# Substitutions in a nanobody against a bacterial polyketide cyclase

The target was a bacterial polyketide cyclase.

Target sequence: MLVLSFSTPVNADPSHIWAHYVDFELRKKWEVDLESFQFEGEVKTGQYGRMVLNGMPEIRFYLSHIEINKEFTDQVSLPQIGTLTFSHQIIPDESNVEHQIKVTVSLNPDVNVPAIQAQNFFKQVTHDLVETVLRLKAVVE

Starting nanobody, numbered sequentially along the chain: QLQLVESGGGLVQAGGSMRLSCAASRNIINFVTGWHRQAPGKQRELVAKIFFGLTDYADSVKGRFTISRDNTKNTVYLQMNSLKVEDTAVYYCAAGRFFAKYKYWGQGTQVTVSS

Predicted structure:
Amino acid sequence: MLVLSFSTPVNADPSHIWAHYVDFELRKKWEVDLESFQFEGEVKTGQYGRMVLNGMPEIRFYLSHIEINKEFTDQVSLPQIGTLTFSHQIIPDESNVEHQIKVTVSLNPDVNVPAIQAQNFFKQVTHDLVETVLRLKAVVE
Amino acid sequence: QLQLVESGGGLVQAGGSMRLSCAASRNIINFVTGWHRQAPGKQRELVAKIFFGLTDYADSVKGRFTISRDNTKNTVYLQMNSLKVEDTAVYYCAAGRFFAKYKYWGQGTQVTVSS
Repeated sequence: MLVLSFSTPVNADPSHIWAHYVDFELRKKWEVDLESFQFEGEVKTGQYGRMVLNGMPEIRFYLSHIEINKEFTDQVSLPQIGTLTFSHQIIPDESNVEHQIKVTVSLNPDVNVPAIQAQNFFKQVTHDLVETVLRLKAVVE
Repeated sequence: QLQLVESGGGLVQAGGSMRLSCAASRNIINFVTGWHRQAPGKQRELVAKIFFGLTDYADSVKGRFTISRDNTKNTVYLQMNSLKVEDTAVYYCAAGRFFAKYKYWGQGTQVTVSS
């Protein structure tokens, strides 16, 4: 399993940050490649959504863990690669900054995927993780 | 560098079928690949694109056209069924890296659908 995380302090209410995970017009302010974003039903664990990133086919994502104002986690299964998991957490912080936002990207490769192919794919998926999280911070503060 | 060569175009009657092929000069597994078309006097439009098992289609071709890719042959296909006169266009193969605009284009192949 390949994993990359970035977290940063954020001075914003959890419900305000949460709106930037679930509302398309707010999400596209920090996820700049996002062309469309919609849920197939309620925003809850076990449900699905669909999104289009610039230059990509439509992606159907699975909501593997939804905890309102705390965690938005989705999964994308790609044939011949594996399962990508995108965890978005809002974590209480006891410092003078009220909360932390943490984004974790992981890839669980399919059994027959060469390690170099999985590594190269993961580098491409995660190339802008830090910048994207810092953009979310800037937008919500 | 990546070169793309289309083949399989030509003249076909409305209601007929045709299969386009696009041969790539090297491995394309990490590329988004697809087909675009340009009818006379119109702007180039997306027809279909594929990345691993993910596919996307223009509304005008959904249910009639199927994109596929054989990574062992470095080849992208477009199966076109139930062809209509409005499908008449030059069809271009395109490829680009993940998150990149299409960087590589084929020369195009003419598809003409007669009534």

All structures and binding effects described here were computed, not measured.

## Valine in place of Leu54

The mutant with valine in place of Leu54 in CDR2 scored below the starting design, which remained the baseline. Leucine had rested against target Pro57 and Leu78, whereas valine could not be placed reliably. The shorter side chain may have failed to reach this nonpolar patch.

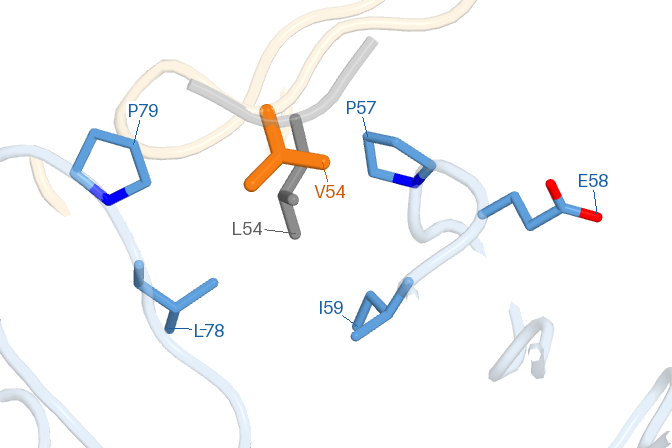
Valine (orange) in place of Leu54 (gray), with target residues including Pro57 and Leu78 in blue. The close-ups each come from a single predicted structure, whose polar contacts are dashed; the discussion ignores those that don't recur across predictions.

## Lysine in place of Gly96

Lysine in place of Gly96 in CDR3 was predicted to improve binding greatly and entered the baseline. Glycine had no stable contact, but lysine lay against target Asn54 and hydrogen-bonded to its backbone. Binder Lys49 gained a hydrogen bond to the target's Gly55 backbone, the binder's Ala100 backbone gained one to Asn54, and binder Phe99 traded target Leu53 for Gln124. Lysine's long, amine-tipped side chain probably helped anchor CDR3 to this target loop.

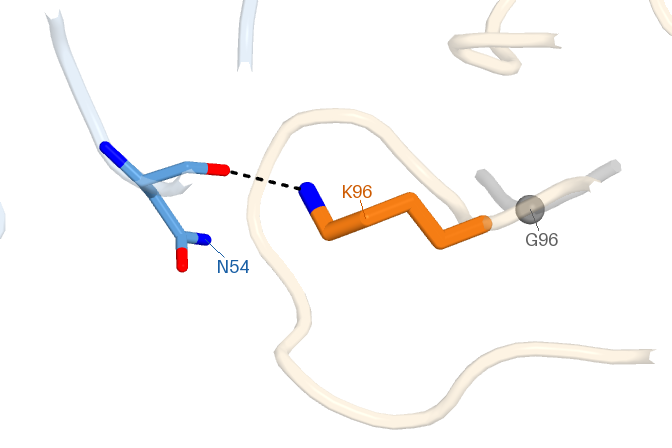
Lysine in place of Gly96, with target Asn54.

## Histidine in place of Asp56 and asparagine in place of Phe99

Together, histidine in place of Asp56 in CDR2 and asparagine in place of Phe99 in CDR3 were expected to enhance affinity, and both were carried forward. Histidine kept aspartate's contact with target Pro57 but not its hydrogen bond to the Glu58 backbone. Where phenylalanine had only leaned on target Gln124 and His127, asparagine hydrogen-bonded to His127 and the Gln124 backbone. Binder Lys101 gained a salt bridge to target Asp33, while binder Lys49 lost its contacts with target Met56. Neither substitution could be credited alone.

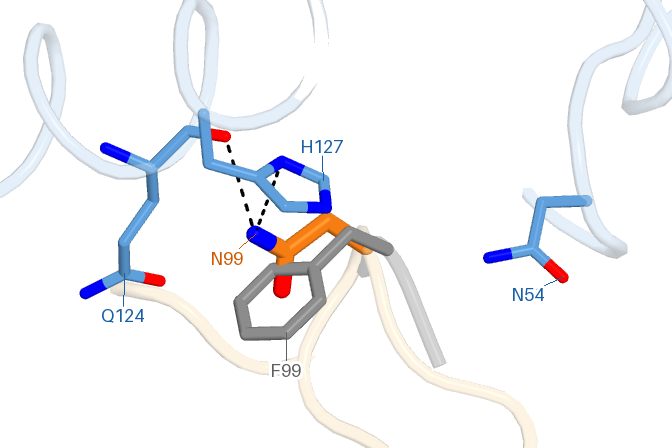
Asparagine in place of Phe99, with target Asn54, Gln124 and His127.

## Tryptophan in place of Phe98

With tryptophan in place of Phe98 in CDR3, the mutant scored far below the baseline and was discarded. Phenylalanine had nestled among target Met56, Phe121, Gln124 and Val125, its backbone hydrogen-bonded to Asn54. Tryptophan added a hydrogen bond to Gln124 but lost Phe121 and Asn54. The binder's Ala100 hydrogen bond and Lys101 salt bridge also disappeared, suggesting that the larger ring displaced CDR3.

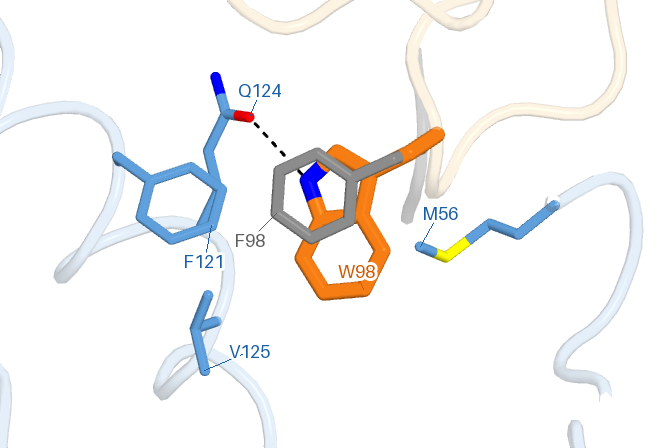
Tryptophan in place of Phe98, with target Met56, Phe121, Gln124 and Val125.

## Alanine in place of Val32

Alanine in place of Val32 in CDR1 was predicted to impair binding severely, so valine stayed. Both residues touched target Met56. Although binder Lys49 regained Met56, binder Phe98 and Ala100 lost their hydrogen bonds to target Asn54, and Phe98 left target Phe121. Valine's bulk may have supported the neighboring CDR3 contacts.

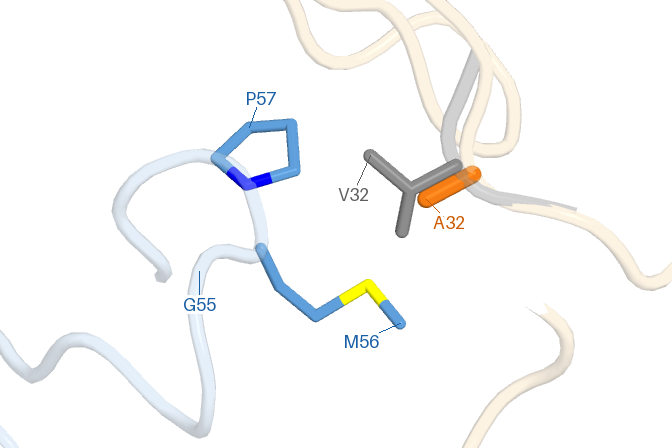
Alanine in place of Val32, with target Gly55, Met56 and Pro57.

## Glutamine in place of Arg97

Glutamine in place of Arg97 in CDR3 scored about level with the baseline and was not adopted. Arginine had only grazed target Gln124, whereas glutamine hydrogen-bonded to it. Loss of the binder's Lys101 salt bridge may have offset that gain.

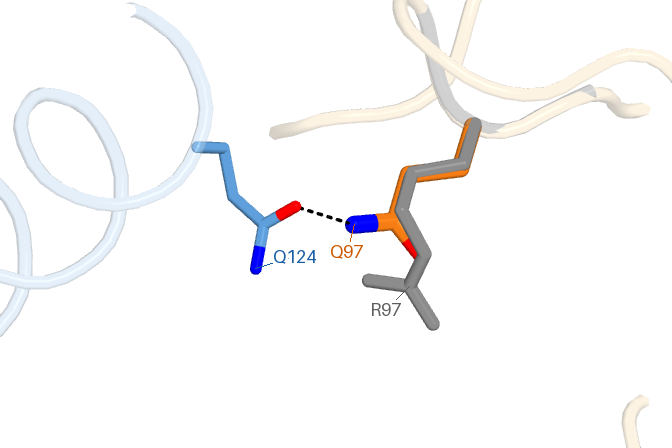
Glutamine in place of Arg97, with target Gln124.

## Histidine in place of Asn99

Histidine in place of Asn99 was expected to reduce affinity sharply and was dropped. The ring still met target His127 but reproduced neither of asparagine's hydrogen bonds. Binder Val32, Ala100 and Lys101 also lost their respective contacts with target Met56, Asn54 and Asp33, so the penalty may have reflected a wider disturbance.

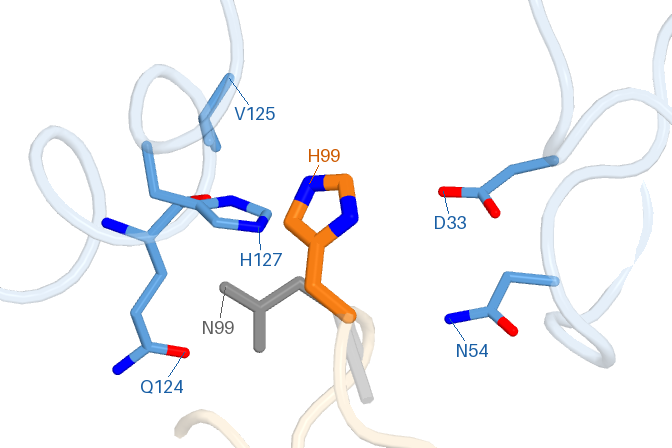
Histidine in place of Asn99, with target residues including Gln124 and His127.

## Isoleucine in place of Val32

The mutant carrying isoleucine in place of Val32 scored below the baseline and was set aside. Contact with target Met56 persisted, but the binder's Ala100 hydrogen bond and Lys101 salt bridge did not. Even one extra carbon may have nudged CDR3 out of position.

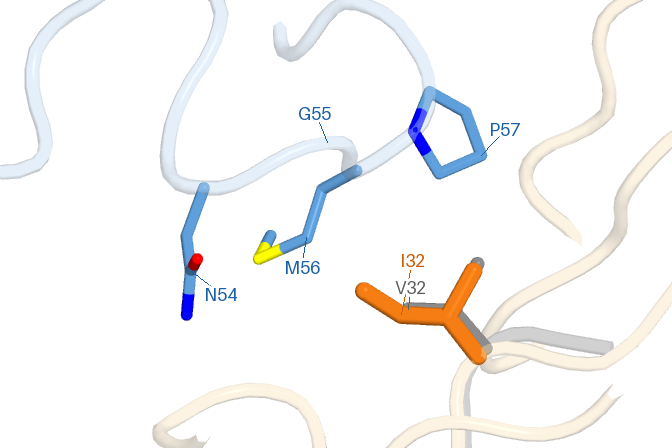
Isoleucine in place of Val32, with target Asn54 through Pro57.

## Valine in place of Phe98

Valine in place of Phe98 was predicted to impair binding greatly, and phenylalanine was retained. Valine's position was too uncertain to assign contacts. A small branched side chain presumably could not span target Met56, Phe121, Gln124 and Val125 as the ring had.

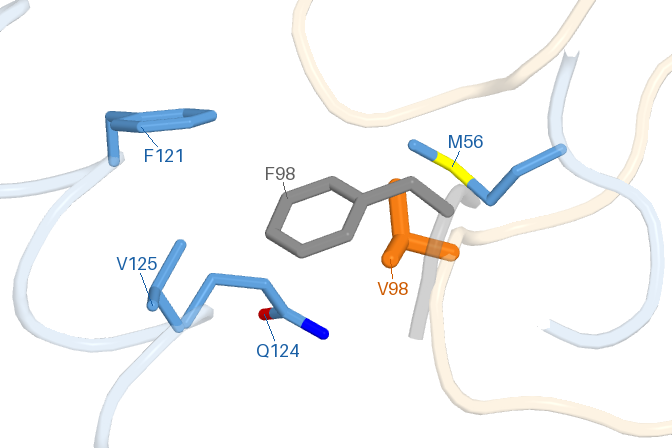
Valine in place of Phe98, with target Met56, Phe121, Gln124 and Val125.

## Glutamate in place of His56

Glutamate in place of His56 was expected to reduce affinity and was not kept. Both residues lay against target Pro57, and binder Phe51 even gained contact with target Phe121, so the contacts did not explain the decline. A negative charge near target Glu58 was one possible cause.

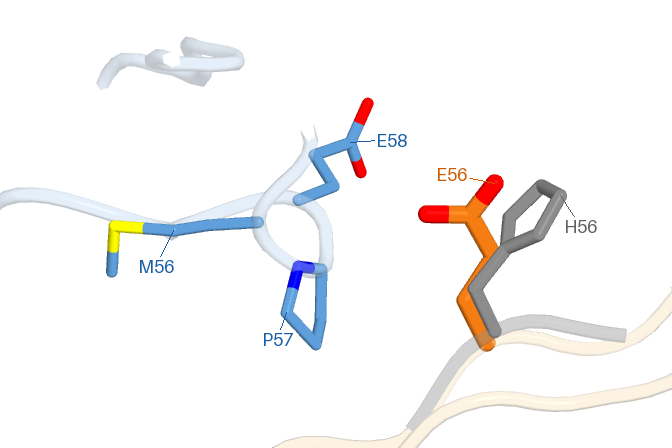
Glutamate in place of His56, with target Met56, Pro57 and Glu58.

## Tyrosine in place of Asn99

Tyrosine in place of Asn99 left predicted binding essentially unchanged, and asparagine stayed. Tyrosine gave up the hydrogen bonds to target Gln124 and His127, instead resting on Gln124 and bonding through its backbone to Asn54. Binder Lys96 also reached target Gly55. These new contacts apparently compensated for the old.

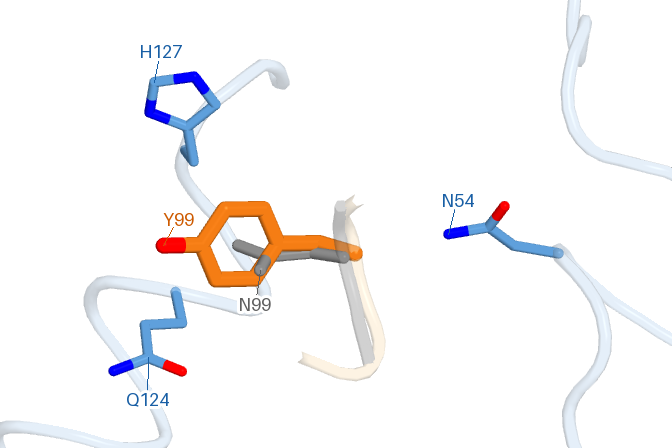
Tyrosine in place of Asn99, with target Asn54, Gln124 and His127.

## Tyrosine in place of Val32

With tyrosine in place of Val32, the mutant scored far below the baseline and was rejected. Valine had sat against target Met56, but no dependable placement emerged for tyrosine. Taken with alanine and isoleucine, this suggested a space closely fitted to valine.

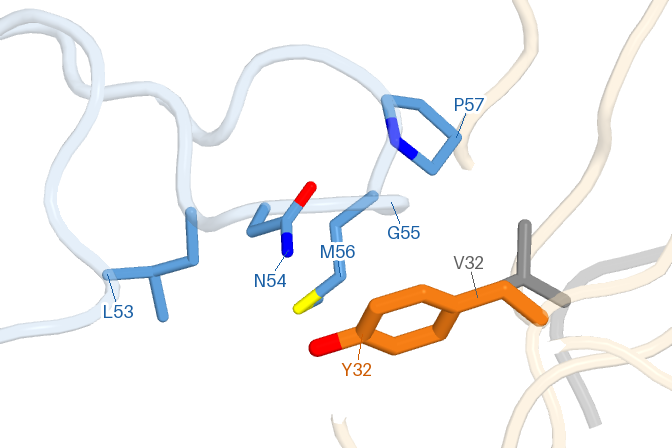
Tyrosine in place of Val32, with target Leu53 through Pro57.

## Aspartate in place of Gly53

Aspartate in place of Gly53 in CDR2 scored above the baseline and was carried forward. Glycine had made no lasting contact, whereas aspartate settled against target Pro79. No salt bridge appeared, so the benefit may have come from added contact surface or a less flexible CDR2.

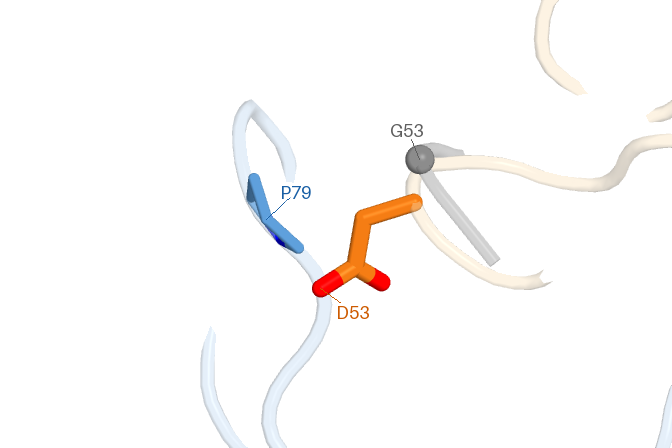
Aspartate in place of Gly53, with target Pro79.

## Valine in place of Phe98 and leucine in place of Ala100

Combining valine in place of Phe98 with leucine in place of Ala100 was expected to reduce affinity greatly, and neither was kept. Valine exchanged phenylalanine's contacts for a backbone hydrogen bond to target Gln124, while leucine lost alanine's bond to target Asn54. Binder Lys96 and Arg97 gained contacts, but Lys49, His56 and Asn99 gave some up. Valine alone had already been costly on the previous baseline, leaving leucine's share unclear.

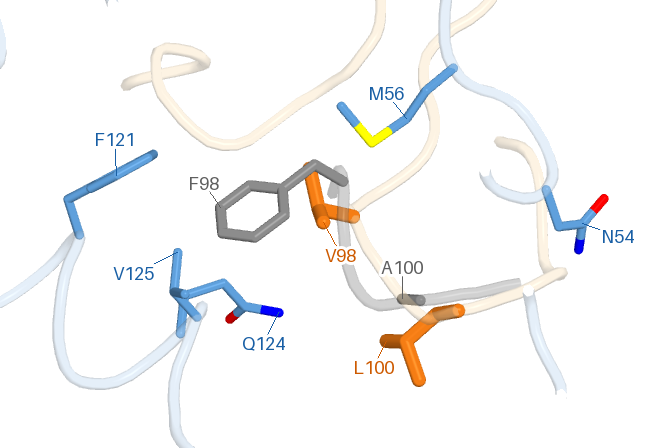
Valine in place of Phe98 and leucine in place of Ala100, with target residues including Asn54, Met56 and Gln124.

## Tryptophan in place of Phe98, with Asp53 present

On the updated baseline, tryptophan in place of Phe98 was predicted to impair binding and was discarded. The indole reached additional hydrophobic target residues, Leu53, Ile59 and Leu84. However, binder residues 98 and 100 lost their hydrogen bonds to target Asn54, and binder Asn99 lost its bond to target Gln124. Broader packing apparently did not repay the disrupted polar contacts.

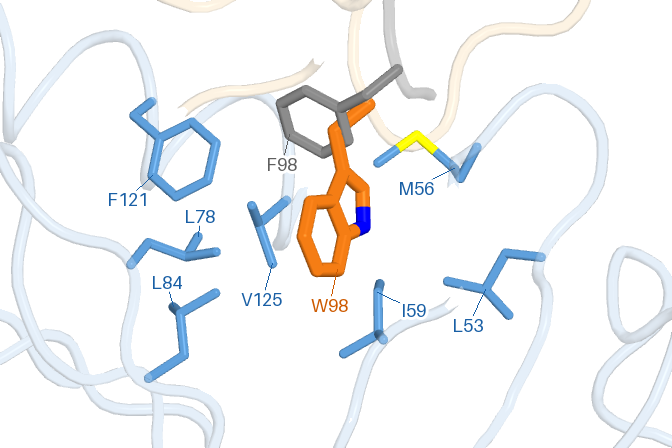
Tryptophan in place of Phe98, with target residues including Leu53, Met56, Ile59, Leu84 and Phe121.

## Glutamate in place of His56, with Asp53 present

Glutamate in place of His56 scored below this baseline too, so histidine remained. Contact with target Pro57 survived, but binder Phe98 lost its backbone hydrogen bond to target Asn54. That loss had not accompanied the earlier glutamate mutant, making unfavorable charge a more plausible shared cause.

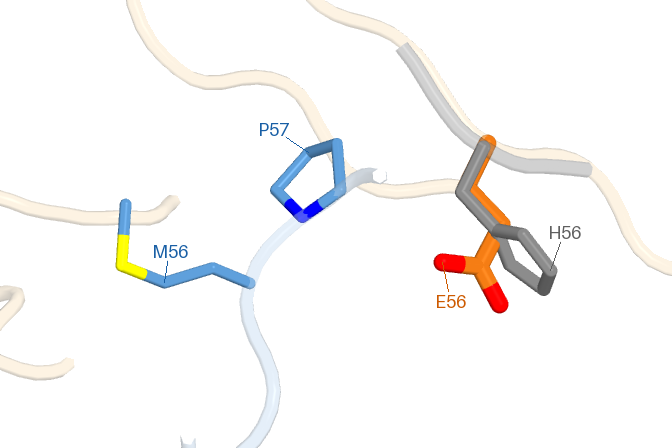
Glutamate in place of His56, with target Met56 and Pro57.

## The resulting design and the target's preferences

The best design carried aspartate in place of Gly53, histidine in place of Asp56, lysine in place of Gly96 and asparagine in place of Phe99. It scored far above the starting nanobody, and its interface was modelled with confidence.

Final sequence: QLQLVESGGGLVQAGGSMRLSCAASRNIINFVTGWHRQAPGKQRELVAKIFFDLTHYADSVKGRFTISRDNTKNTVYLQMNSLKVEDTAVYYCAAKRFNAKYKYWGQGTQVTVSS

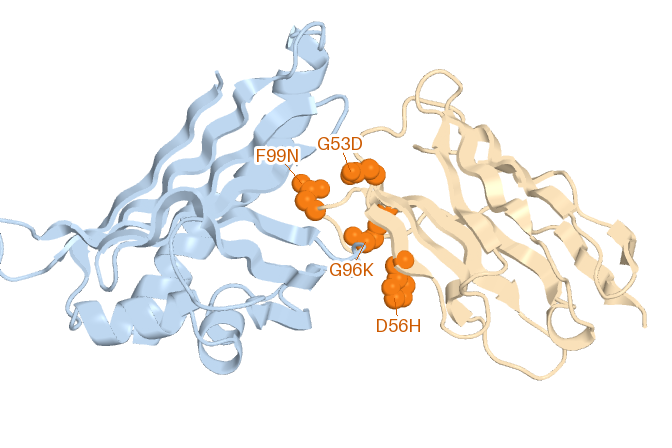
The final complex, with the target pale blue, the binder pale orange and the substituted side chains as orange spheres.

The predictions favored a binder that gripped both the target's Asn54–Pro57 loop and its helical surface from Phe121 to His127. Binder Phe98 bridged the two with a medium-sized aromatic ring. Lys96, the largest gain from a single substitution, hydrogen-bonded to the loop, as did Lys49 and the backbones of Phe98 and Ala100. Target Met56 and Pro57 suited close-fitting partners: valine at binder position 32, leucine at 54 and histidine at 56. Aspartate at binder position 53 added contact with target Pro79, while position 99 accepted asparagine or tyrosine, each with its own hydrogen bonding.

The predictions disfavored resizing binder Val32 or Phe98, shortening Leu54, and placing glutamate at 56 or histidine at 99. Losing hydrogen bonds to target Asn54 repeatedly accompanied poorer outcomes, even when new contacts formed elsewhere.